Mutating a minibinder against an EFG/EF2 domain protein

The target is a translation elongation factor EFG/EF2 domain-containing protein from Pedobacter, possibly just one domain of it, and the binder has 67 residues.

Target sequence: MEAVRIKSDIIEAKEFNHINAYLANWDLSPVEGKALYAGAMNRAYAHLKIKMYKSLNNDSNVIWNVPEIELPIEFRSTIVAGLSFFLNYLEGIKGQSILLTFEINDGGYHAVDSELAGFNRVTTRAIISCFDPDHFEFKAHRVFRQTSFRGYNAEF

Starting design: DEDEIEWLRIFPGRYGDELTIFAVMRYRDRDTGDINVIIFSLSRLKKLPKRVQKKVLAALAAALENQ

This is the structural model for those sequences.
Amino acid sequence: MEAVRIKSDIIEAKEFNHINAYLANWDLSPVEGKALYAGAMNRAYAHLKIKMYKSLNNDSNVIWNVPEIELPIEFRSTIVAGLSFFLNYLEGIKGQSILLTFEINDGGYHAVDSELAGFNRVTTRAIISCFDPDHFEFKAHRVFRQTSFRGYNAEF
Amino acid sequence: DEDEIEWLRIFPGRYGDELTIFAVMRYRDRDTGDINVIIFSLSRLKKLPKRVQKKVLAALAAALENQ
Repeated sequence: MEAVRIKSDIIEAKEFNHINAYLANWDLSPVEGKALYAGAMNRAYAHLKIKMYKSLNNDSNVIWNVPEIELPIEFRSTIVAGLSFFLNYLEGIKGQSILLTFEINDGGYHAVDSELAGFNRVTTRAIISCFDPDHFEFKAHRVFRQTSFRGYNAEF
Repeated sequence: DEDEIEWLRIFPGRYGDELTIFAVMRYRDRDTGDINVIIFSLSRLKKLPKRVQKKVLAALAAALENQ
């Protein structure tokens, strides 16, 4: 077991803590994850599906495979910030520069309920799900069932 | 003997709607050999141990001098 310890009061860093051993051993081969976030009473609703892997370019990049009508531009900068935070977290774990490609392969919002904070949280959760797909399964599944009458179809 | 910093990066980020500046620092504890990674907002630098504060400030000063 790698003896890498994270010291942070940043919520995202605390949430990543349980995947540190996976991250230390990850060879940057493709991983996929998805998540849904719904705050109290379904406020801050967001969902996201990502794929990430070693970049073949000279820099890290994001590929948006979701049209802007389904994932508006105002949420994208928050998603990118969350991906950037993860990349720097990973570089700290590995002790070296890392170049990743992130594919955003699905995403959605609710016109009334979605907020930027929800996309920050769902980005973190989608990343975690790349390495521990069952971590949020119970909570996400329970939330989906509670909100299924809103016409949202999810298979978490 | 002091802990050795093996990796230190300062990077912009967002927390909700607000822009912030984060730091990630990797260091090895000389007594245990354990690798520690500290991740923090620069706005909370003063809450860290003094020796860490000094190293972060020295790294920032060096970066500015190289501009």

The binder starts with three strands against the target. Its third strand pairs backbone to backbone with the target's N-terminal segment around R5 and K7, while side chains from all three reach a helical face carrying target F85, N88, Y89 and G92. Every structure and binding effect described here is a computer prediction, not a measurement. Each mutant is built from, and compared with, the running best.

1. The first mutant combines R14M, I35D and I39F. Binder R14 rests on target A81. On the third strand, I35 and I39 both pair with the target backbone, I35 also touching target V4, and I39 target F85 and Y89. This is a far poorer predicted binder, with no reliable pose. A charge beside valine or a bulky ring against the aromatic pair could be responsible, but the mutations cannot be separated.

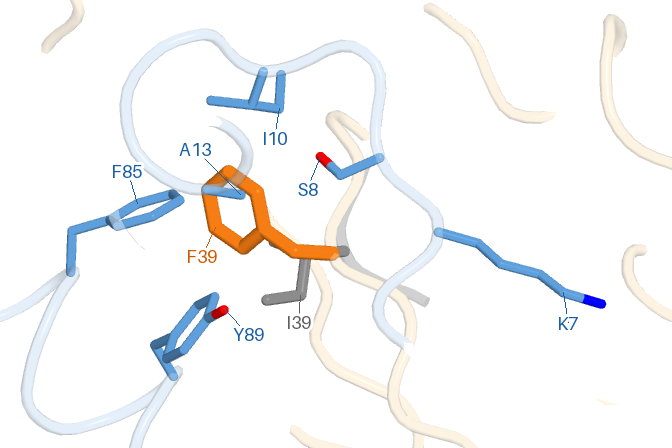
I39F laid onto the earlier pose near target K7, F85 and Y89, with the old side chain gray, the new one orange and target residues blue. In every panel, a dashed line is a polar contact in that particular model; the text follows the consensus of the predictions, so the two can differ.

2. Next come Y15V, D34N and V37T. Binder Y15 grazes target I11 and E12, D34 forms a salt bridge with target R5, and V37 pairs with the target backbone while touching target I6 and G92. The combination is predicted to be very harmful, and no dependable pose emerges. Losing the charge pair, or putting a hydroxyl in a nonpolar contact, may explain it.

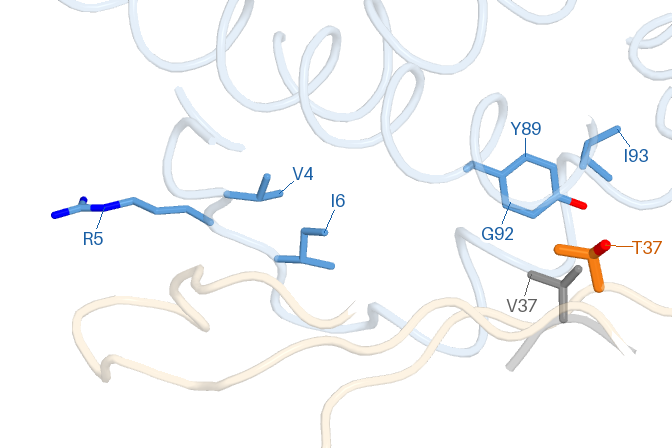
V37T beside target R5, I6, Y89 and G92.

3. W7F and K47R alter the first strand and a loop. Binder W7 lies across target E91, G95, Q96 and S97, whereas K47 has no lasting contact. The mutant is a poorer predicted binder. F7 covers target E91, G92 and G95, R47 stays unengaged, and binder R14 leaves target A81. The smaller ring's reduced reach may matter in this setting.

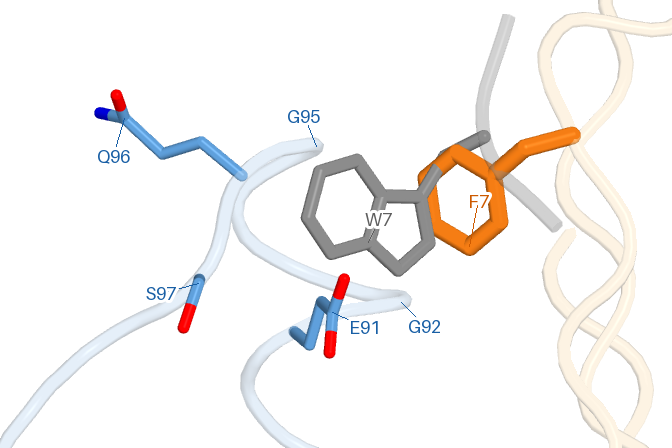
W7F with target E91, G92, G95, Q96 and S97.

4. Y27D accompanies D34L. Binder Y27 only brushes target K7, and D34 is the partner of target R5. Predicted binding is much poorer, and the model cannot place the binder with confidence. Leucine cannot form a salt bridge, a plausible cost, though Y27D may also contribute.

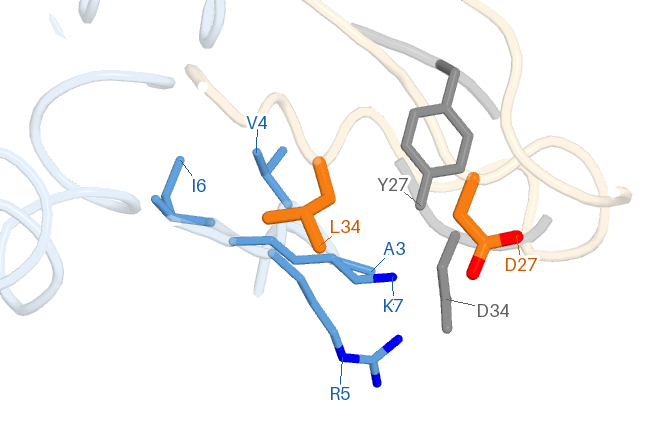
D34L and Y27D laid onto the earlier pose near target R5 and K7.

5. Y15F removes a hydroxyl and F40Y adds one. Both original binder rings make only glancing contact, Y15 with target I11 and E12, and F40 with target I10. The pair is predicted to be very harmful. F15 now lies against target I10 and Y40 against target D9, contacts that do not explain so large a loss.

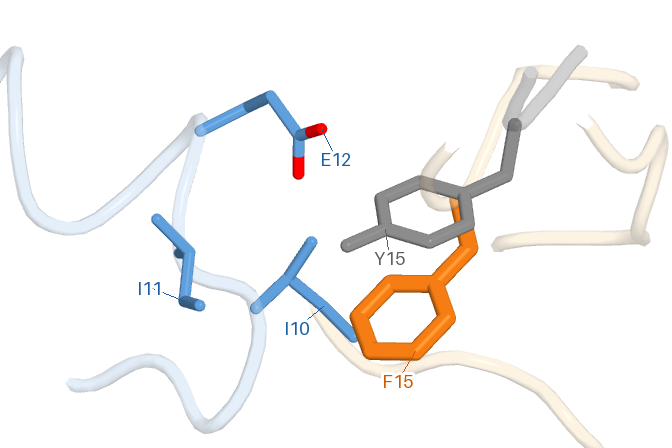
Y15F near target I10, I11 and E12.

6. This mutant carries R9Y and D34K. Binder R9 skims target N88 and S97, while D34 pairs with target R5. It is a far poorer predicted binder and has no trustworthy pose. Lysine would face a like charge on the target. All three replacements of D34 remove its negative charge, suggesting that the salt bridge matters in the starting pose, although each comes with other mutations.

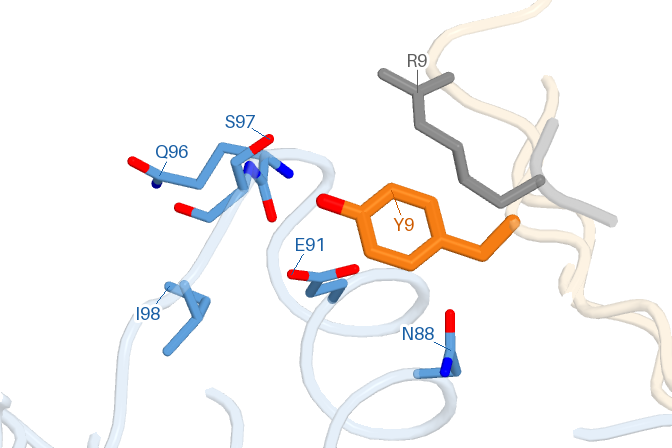
R9Y laid onto the earlier pose near target N88, E91 and S97.

7. F22Y and R26E both fall on the second strand. Binder F22 sits against target I10 and F85. R26 hydrogen-bonds to the backbone of target G92 and I93 and touches G95. Together they are predicted to be very harmful, leaving the pose unresolved. Arginine can donate hydrogen bonds to exposed carbonyls at a helix end, whereas glutamate would probably be repelled.

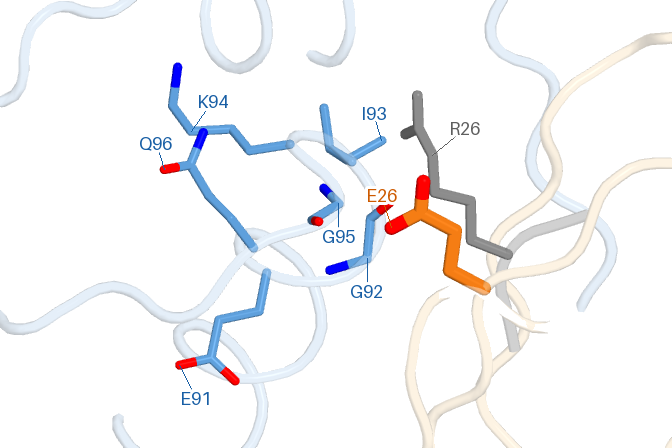
R26E laid onto the earlier pose near target G92, I93 and G95.

8. F22Y is now paired with K47R. Binder F22 contacts target I10 and F85, and K47 has no steady partner. The result is a better predicted binder, and both mutations enter the running best. Y22 keeps the same neighbors and R47 remains unengaged, so local contacts do not explain the gain. Elsewhere, binder R14 gains hydrogen bonds to target S77 and N120, and W7 trades target G95, Q96 and S97 for G92. Tolerance of Y22 here points to R26E as the likely problem in mutant 7.

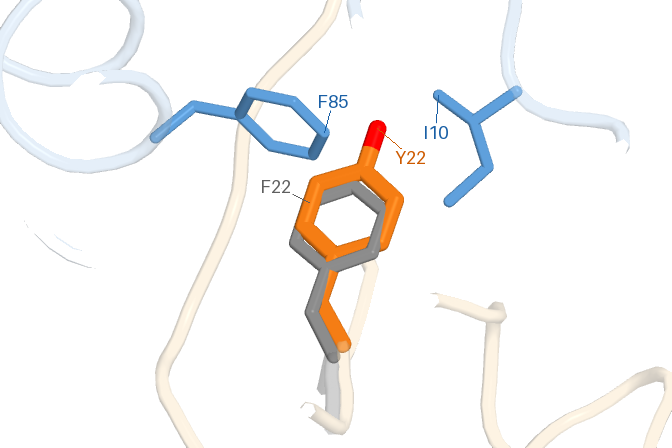
F22Y against target I10 and F85.

9. D3Y and Y15R change the first strand. Binder D3 has no persistent contact, while Y15 now rests on target E12, A117 and N120. The pair is predicted to be helpful and is carried forward. The pose shifts: Y3 grazes target M1 and V4, and R15 forms a salt bridge with target E12. Binder Y22 leaves target I10 to hydrogen-bond with E12, R9 bonds to target S97, and backbone bonds to target N120 disappear. Arginine complements E12 as the earlier valine and phenylalanine could not, which may underlie the gain, though D3Y could share the credit.

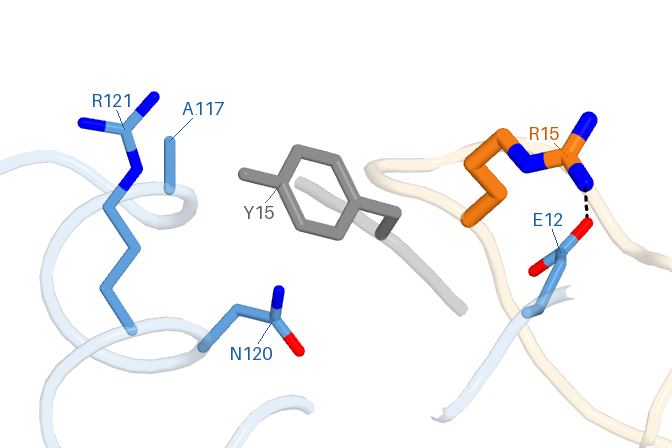
Y15R with target E12, A117 and N120.

10. I39L, S41Q and R47K come together. In the running best, binder I39 pairs with the backbone of target E12 and also touches A13, F85 and Y89. S41 grazes target E12, and R47 bridges to target D9 and contacts I10. This is a much poorer predicted binder. The pose moves, with L39 pairing instead with target K7 and D9, Q41 touching target I10, and K47 disengaged. Binder R9 also loses its bonds to target E91 and S97. The altered strand register and lost salt bridges probably account for the decline.

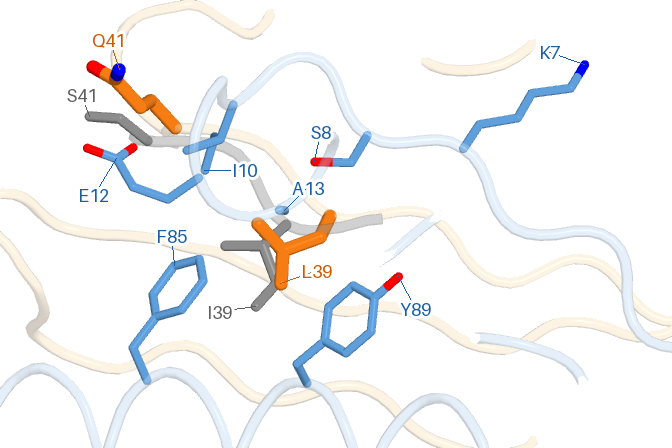
I39L and S41Q near target K7, I10, E12, F85 and Y89.

11. The next mutations are W7Y, Y27K and I39V. Binder W7 covers target E91 and G92, Y27 has no regular partner, and I39 lies against target E12, A13, F85 and Y89. They are predicted to be very harmful, and no convincing pose is found. Phenylalanine, leucine and valine at position 39 all appear in much poorer mutants, hinting that isoleucine's exact shape matters, though none is tested alone.

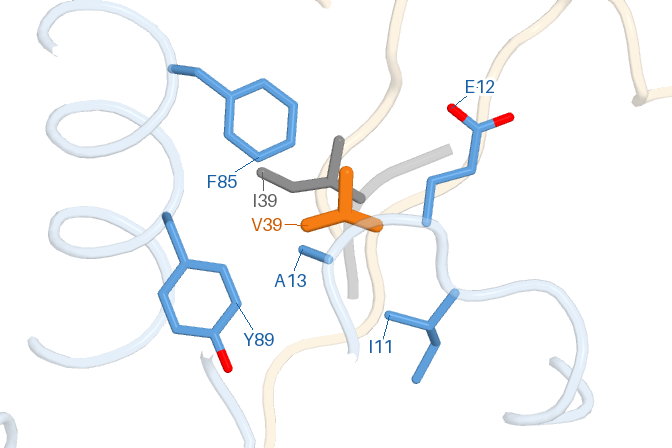
I39V beside target E12, A13, F85 and Y89.

12. R44K and L48A modify the binder loop, where R44 touches target I10 and L48 touches target I6 and I10. The mutant is a poorer predicted binder. In a shifted pose, K44 bridges to target E12, A48 loses contact, and binder R9 and Y22 lose hydrogen bonds to the target. Alanine is probably too short to cover the two isoleucines, and the new salt bridge does not appear to compensate.

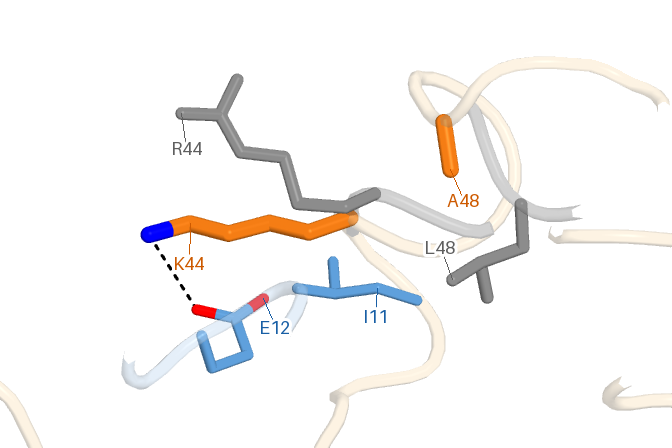
R44K and L48A near target I11 and E12, with the old binder laid onto the new pose.

13. E2M is combined with R9H. Binder E2 touches target A3, while R9 forms a salt bridge with target E91 and a hydrogen bond with S97. Predicted binding is far poorer. M2 makes no steady contact, H9 bonds only to target N88, and the pose shifts so that binder I39 no longer pairs with target E12. Histidine, shorter and mostly uncharged, is likely a weak partner for E91.

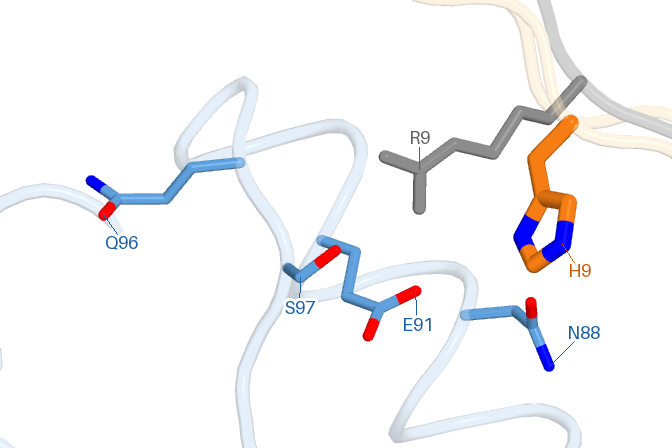
R9H with target N88, E91 and S97.

14. F11Y and I38V each alter a packing residue. Binder F11 lies on target F85 and N88, and I38 on target I6 and I11. These small changes are predicted to be very harmful, with no reliable pose. A hydroxyl may fit badly against the helix, or valine may leave a gap beside the isoleucines.

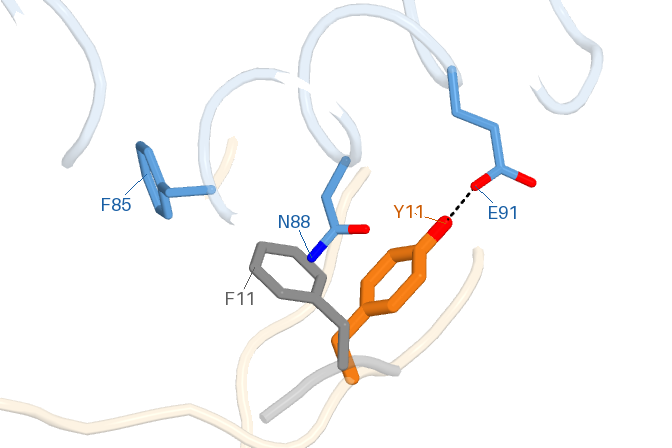
F11Y near target F85, N88 and E91.

15. F11L comes with R26M. Binder F11 contacts target F85 and N88, and R26 bonds to the backbone of target G92 and I93. The mutant is a far poorer predicted binder whose placement is uncertain. Leucine lacks the flat ring, and methionine, like glutamate earlier, cannot donate arginine's hydrogen bonds. Either loss could be the cause.

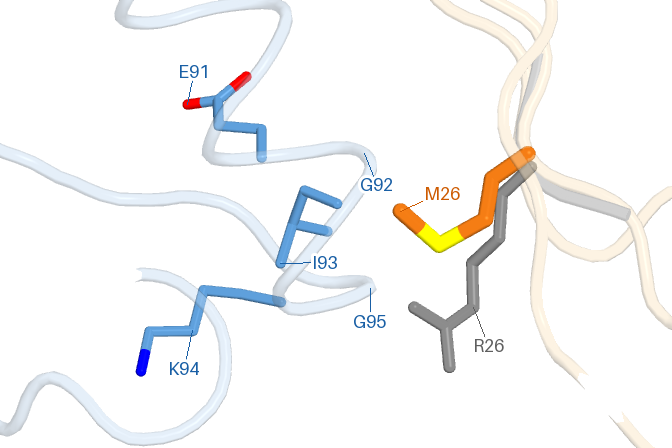
R26M laid onto the earlier pose near target G92, I93 and G95.

16. W7F, R9K and R44N are made together. Binder W7 touches target E91 and G92, R9 bonds to target E91 and S97, and R44 touches target I10. The combination is predicted to be helpful and becomes the running best. F7 adds contact with target G95 and Q96, K9 keeps the salt bridge and hydrogen-bonds to target N88, and N44 stays on target I10. Binder R26 stops touching target G95. Lysine preserves a charge that tyrosine and histidine lack, which may help, but no mutation is isolated. W7F also appears in the poorer mutant 3, so its value may depend on context.

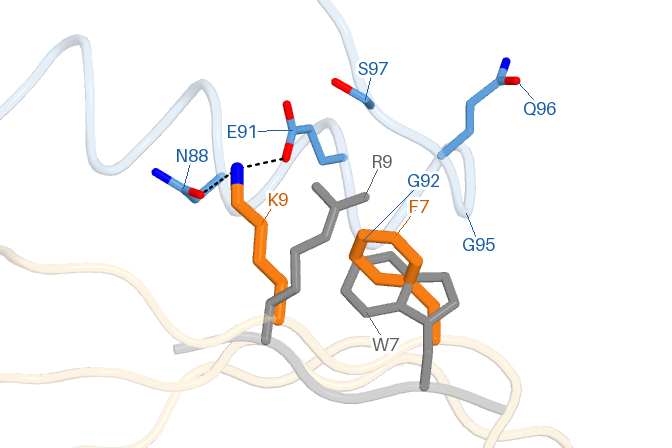
W7F and R9K with target N88, E91, G92, G95 and Q96.

Mutant 16 is the overall best, a far better predicted binder than the start, with a confidently modelled interface. It carries D3Y, W7F, R9K, Y15R, F22Y, R44N and K47R.

Final design: DEYEIEFLKIFPGRRGDELTIYAVMRYRDRDTGDINVIIFSLSNLKRLPKRVQKKVLAALAAALENQ

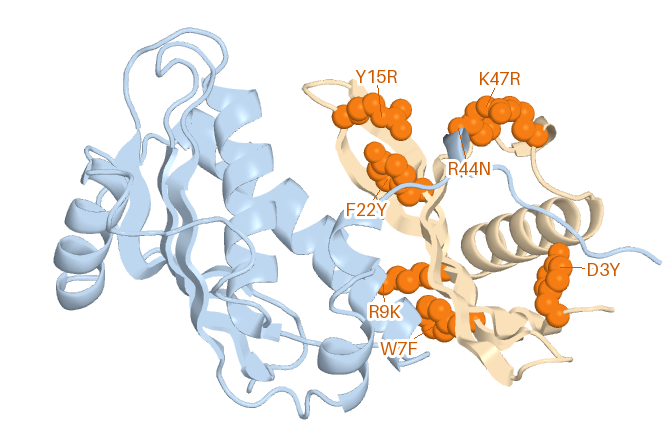
The final complex, with the target pale blue, the binder pale orange and side chains that differ from the start as orange spheres.

The predictions favor a binder that grips both the target's helical face and its N-terminal segment. Binder I39 pairs with the backbone of target E12, and binder F11, Y22, V37 and I39 together cover target F85, N88 and Y89. An aromatic ring at binder position 7 lies over target G92 and G95, while hydrophobic I38, L48 and P49 cover target V4, I6, I10 and I11. Around these patches, long positive side chains are favored: binder K9 for target E91, R15 for target E12, R47 for target D9, and R26 for the backbone of target G92 and I93.

The predictions disfavor reshaping binder F11 or I39, shortening I38 or L48, and removing the charge at positions 9 or 26. Replacing binder D34 is also disfavored in the starting pose, though it is not a final contact. Because every mutant combines mutations, these preferences are inferences about individual positions.